Nanobody design against the TRM112-like protein

The site on the multifunctional methyltransferase subunit TRM112-like protein mixes oily and charged side chains. A binder has to cover exposed leucine, methionine and phenylalanine while supplying polar partners for the arginine, lysine and glutamate nearby. All structures and outcomes here are computed, and none has been tested by experiment.

Target sequence: MKLLTHNMLTSHVKGVTKGYPLLIKATEVKVSEVEFNPNFVSRMIPKLEWSALVQAADGLGHLQDLPAELVTDYENNEDFLRKVHRVLLEVEVLEGCLQCPESGREFPISRGVPNMLLNEDEA

Starting nanobody: QVQLQESGGGLVQPGGSLRLSCAASGLTISNNFMSWYRQAPGKERELVATTTPSGIPLQYADSVKGRFTISRDNAKNTVSLQMNSLKPEDTAVYYCNLDQFYGNSSTNYWGQGTQVTVSS

Numbering runs sequentially along each chain and follows no antibody scheme. Each round changes the reference, meaning the best nanobody so far, and is compared with it.

Round 1. The changes are T to V at position 52 and P to L at 53, in CDR2, and D to E at 99, in CDR3. T52 and P53 have no lasting target contact, while D99 forms salt bridges with target R43 and K47. Predicted affinity rises, and the variant becomes the reference. E99 keeps the bridges, L53 stays clear, and V52 meets target M8. Binder F33 also gains target K47, while binder P57 loses target Y20. Valine plausibly suits the oily methionine, but no change is isolated.

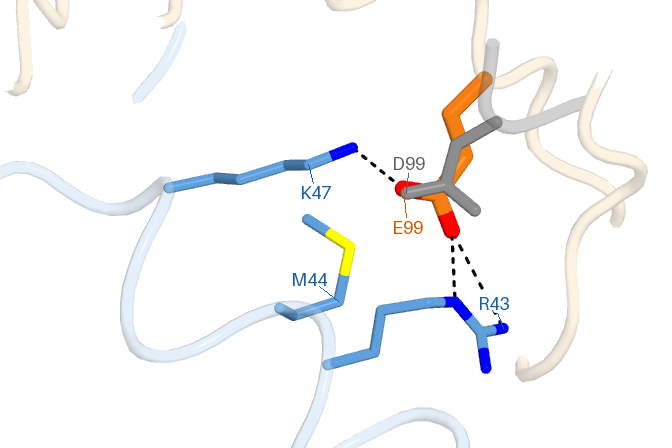
D to E at position 99 beside target R43, M44 and K47, with the old side chain gray, the new one orange and the target blue. These views use one predicted model apiece and draw its polar contacts as dashes; the discussion ignores those that don't recur across predictions.

Round 2. The changes are F to E at position 33 (CDR1), P to W at 57 (CDR2) and N to Y at 104 (CDR3). F33 lies against target M8, M44 and K47, and P57 against target L48. N104 touches target V34 and hydrogen bonds with E35 and N37. The prediction is a much poorer binder, with no reliable placement. Putting a charge against methionines is one possible cause.

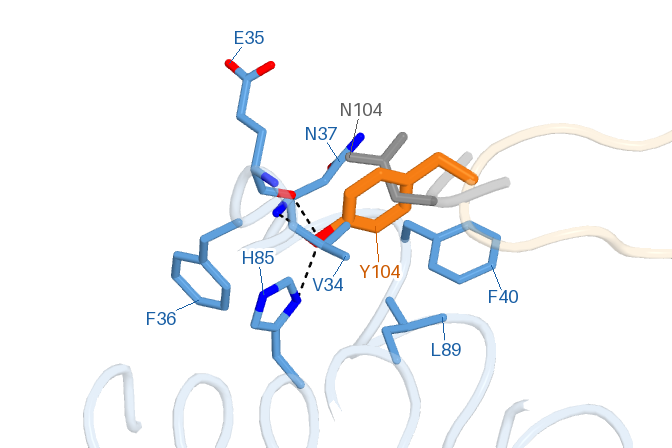
N to Y at position 104, with target V34, E35, N37 and F40.

Round 3. The changes are I to V at position 56 (CDR2), P to D at 57 and N to G at 104. The old residues touch target Y20, L48 and the V34 to N37 stretch, respectively. The variant is predicted to perform far below the reference, and its position is uncertain. Losing proline and adding glycine may loosen both loops.

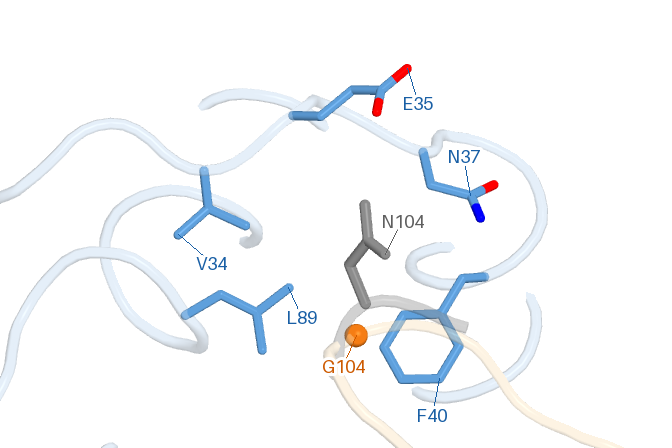
N to G at position 104, overlaid on the earlier pose, with target V34, E35 and N37.

Round 4. The change is S to Y at position 106 in CDR3, where serine touches target F40 and hydrogen bonds to R43. Modelled binding is severely impaired. No dependable complex emerges, so the contacts offer no explanation.

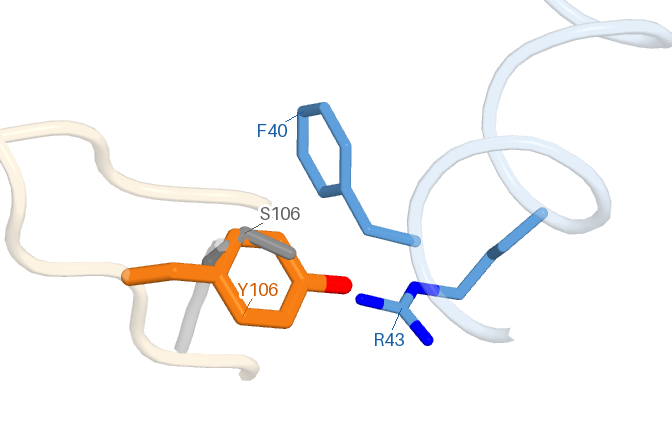
S to Y at position 106, overlaid on the earlier pose, with target F40 and R43.

Round 5. The changes are Q to Y at position 59 (CDR2), G to L at 103 and S to K at 105 (both CDR3). Q59 rests against target K47 and L48 and hydrogen bonds to the L48 backbone. G103 grazes target F40 and L89, and S105 grazes target N37 and F40. Predicted affinity falls sharply, leaving the pose unresolved. Added bulk or the lost glutamine bond could be responsible.

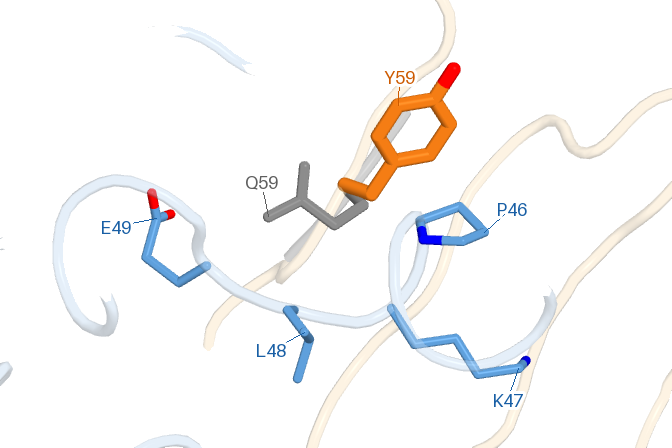
Q to Y at position 59, with target P46, K47, L48 and E49.

Round 6. The changes are N to E at position 104 and S to Q at 106, replacing residues that hydrogen bond with target E35, N37 and R43. The model indicates a much worse binder and cannot place it reliably. Longer side chains may not reproduce those bonds.

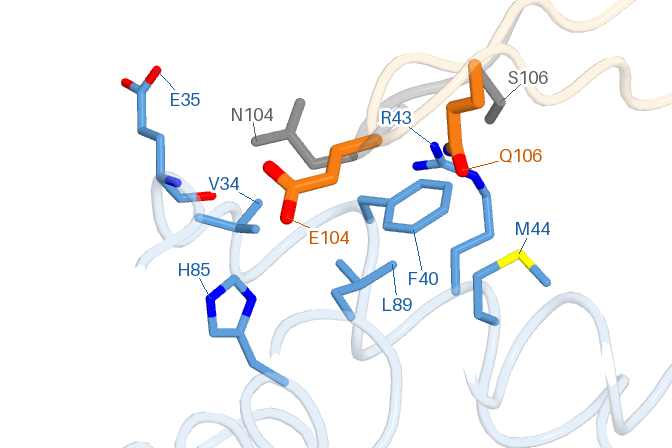
N to E at position 104 and S to Q at 106, overlaid on the earlier pose, with target E35, F40 and R43.

Round 7. The changes are F to M at position 33, S to Y at 35 (CDR1) and P to T at 57. F33 covers target M8, M44 and K47, S35 brushes target K47, and P57 meets target L48. This form is expected to bind far less well than the reference. No trustworthy pose results, perhaps because tyrosine crowds the lysine or methionine replaces a flat ring poorly.

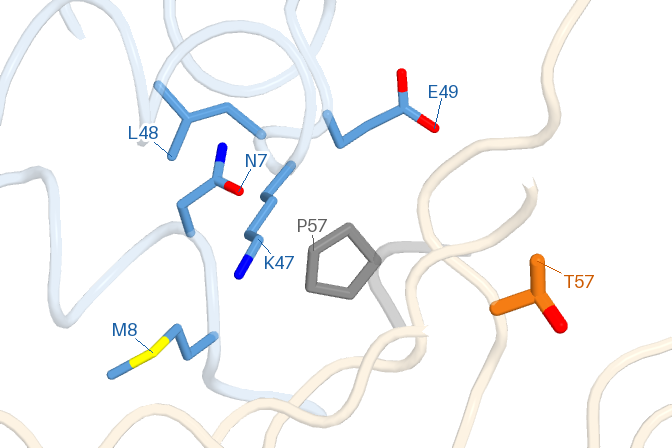
P to T at position 57, overlaid on the earlier pose, with target M8, L48 and E49.

Round 8. The changes are I to R at position 56, which touches target Y20, and N to D at 104, which bonds to the target E35 backbone. Computed binding is greatly weakened, with no settled orientation. Aspartate cannot donate a side-chain hydrogen bond as asparagine does, although the arginine may also contribute.

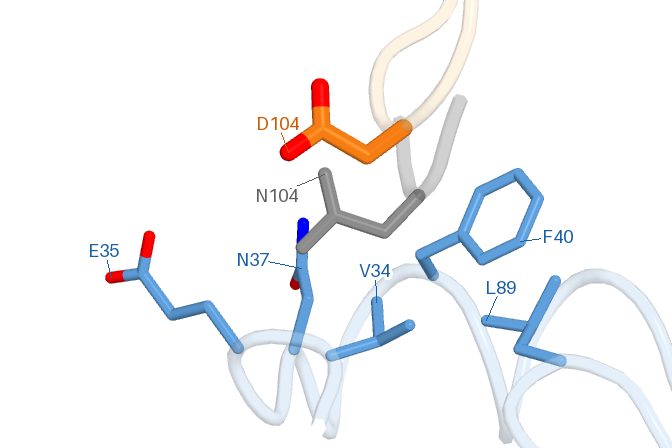
N to D at position 104, overlaid on the earlier pose, with target V34, E35 and N37.

Round 9. The only change is N to Y at position 104, beside target V34, E35 and N37. Predicted affinity drops steeply, and the placement is unreliable. This change could therefore account for round 2 by itself. Together with the other replacements, it suggests that this loop needs a compact amide here.

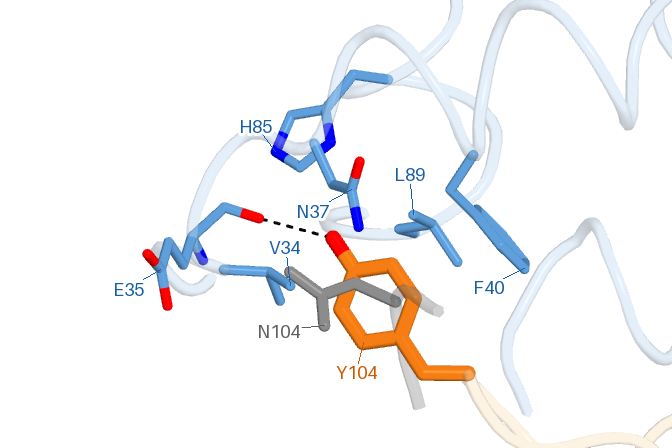
N to Y at position 104, with target V34, E35, N37 and L89.

Round 10. The change is G to P at position 103, which only skims target F40 and L89. The prediction marks a much weaker binder without a credible pose. With so little contact to lose, the likely cause is a CDR3 backbone shape that glycine permits and larger or stiffer residues hinder.

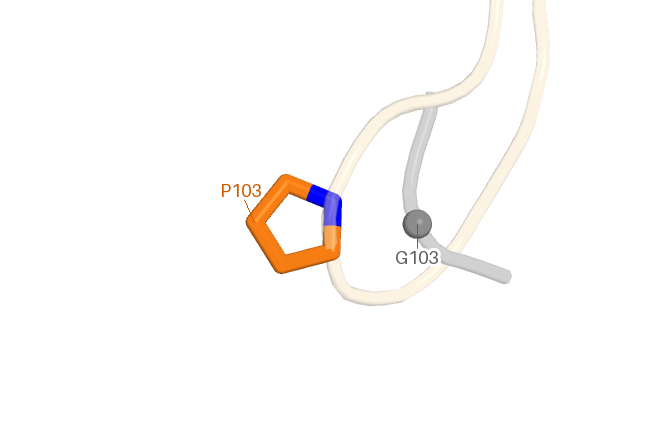
G to P at position 103, with no target residue close enough to draw.

Round 11. The change is S to M at position 54 in CDR2, which lies against target T10. The variant is predicted to perform worse than the reference. The nanobody adopts a different pose, in which M54 finds no lasting partner. A long, oily side chain may fit poorly beside this target loop.

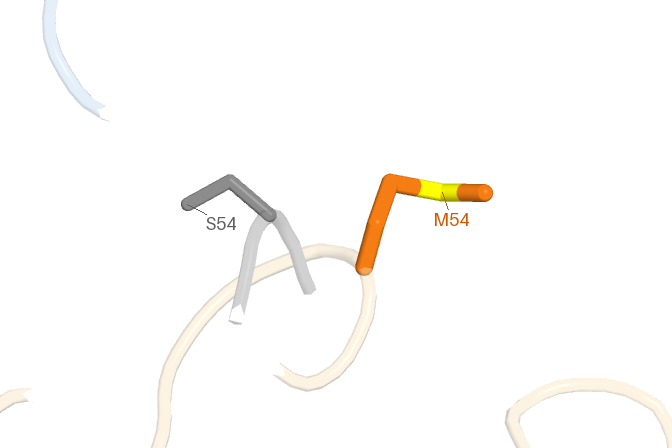
S to M at position 54, with the old binder overlaid on the new pose and no target residue close enough to draw.

Round 12. The change is I to G at position 56, removing a side chain that rests on target Y20. Modelled binding improves, and the variant becomes the reference. G56 only brushes target T10, but binder P57 regains target Y20 and the binder S54 backbone bonds to target H12. Binder L47 gains target K47, while binder F101 loses target M44. Glycine probably lets CDR2 settle more favorably against the target.

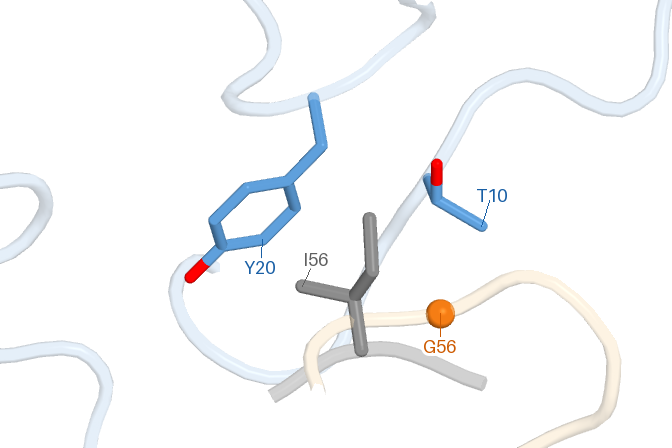
I to G at position 56, with target T10 and Y20.

Round 13. The changes are S to R at position 30 (CDR1) and L to P at 53, neither of which holds a target contact. Predicted affinity falls heavily. The new residues also stay clear, yet binder L47, V52 and Q59 lose their contacts with target K47, M8 and L48, respectively. The effect appears indirect and cannot be assigned to either change.

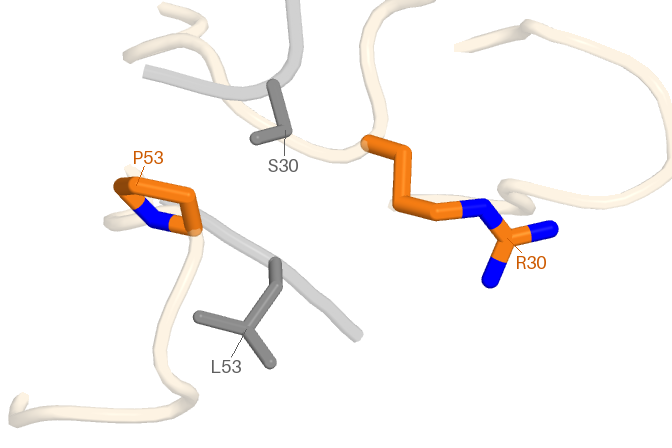
S to R at position 30 and L to P at 53, with the old binder overlaid on the new pose and no target residue close enough to draw.

Round 14. The changes are G to R at position 55 (CDR2), N to T at 104 and N to L at 108 (CDR3). G55 skims target T10 and H12, N104 bonds with target E35 and N37, and N108 grazes target R43. The computed result is a far poorer binder of uncertain placement. This fits the earlier sensitivity at 104, though the other changes may matter too.

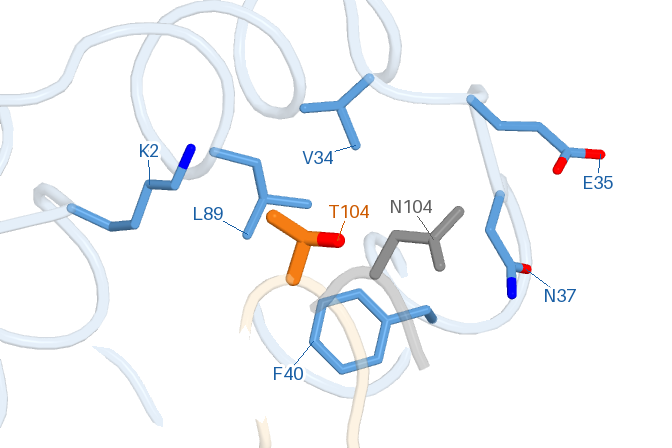
N to T at position 104, with target V34, E35 and N37.

Round 15. The change is P to K at position 57, which sits against target Y20. This form is predicted to fall far short of the reference. K57 touches target Y20 and E49, but without a salt bridge. Binder Q59 loses its bond to target E49, binder T50 loses target K47, and binder E99 loses target M44. Proline's rigidity may help align these contacts.

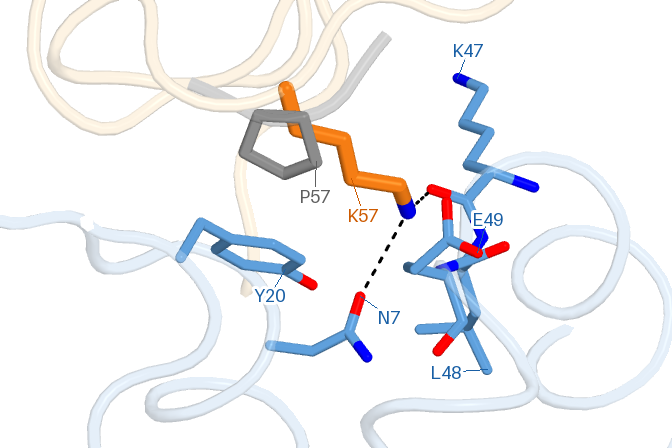
P to K at position 57, with target Y20, K47 and E49.

Round 16. The changes are E to D at position 99 and S to Y at 106. E99 bridges target R43 and K47 and touches M44, while S106 meets target F40 and bonds to R43. Predicted binding improves, and the variant becomes the reference. D99 bridges only target K47, and Y106 keeps the serine's partners. Binder F33 gains target L4 and binder Y37 gains target K47, while binder N104 leaves target V34, E35 and N37 and bonds to K2. The same tyrosine fared badly in round 4, so its fit seems to depend on D99, G56 or both.

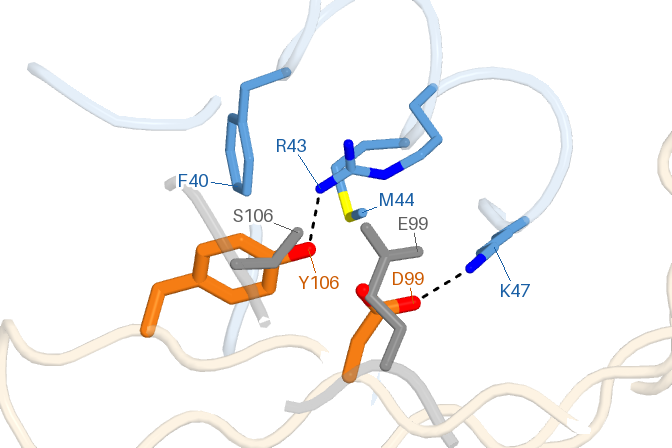
E to D at position 99 and S to Y at 106, with target F40, R43, M44 and K47.

The round 16 design is the best overall, with a confidently modelled interface and predicted binding far better than at the start. It carries V52, L53, G56 and Y106, with position 99 back at aspartate.

Final nanobody: QVQLQESGGGLVQPGGSLRLSCAASGLTISNNFMSWYRQAPGKERELVATTVLSGGPLQYADSVKGRFTISRDNAKNTVSLQMNSLKPEDTAVYYCNLDQFYGNSYTNYWGQGTQVTVSS

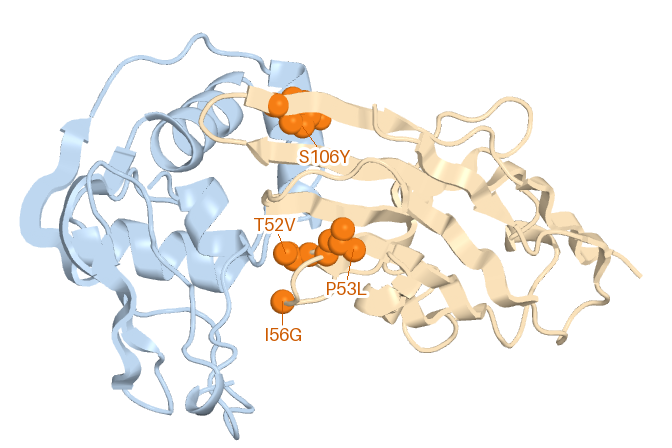
The final complex, with the target pale blue, the binder pale orange and side chains that differ from the start as orange spheres.

The predictions favor aromatic and aliphatic cover for target L4, M8, F40 and M44, supplied by binder F33, V52, F101 and Y106. Target K47 is best met by an acid at binder position 99, with hydrogen bonds from binder Y37 and N97 and packing from binder L47 and T50. Target R43 and E49 take hydrogen bonds from binder Y106 and Q59.

Beside target T10, H12 and Y20, the predictions favor a compact CDR2 with S54, G56 and P57. In CDR3 they favor keeping G103 and N104, even though the asparagine's partner can vary. They argue against long side chains at binder positions 54 and 57, proline at 103, and tyrosine at 106 without its accompanying changes.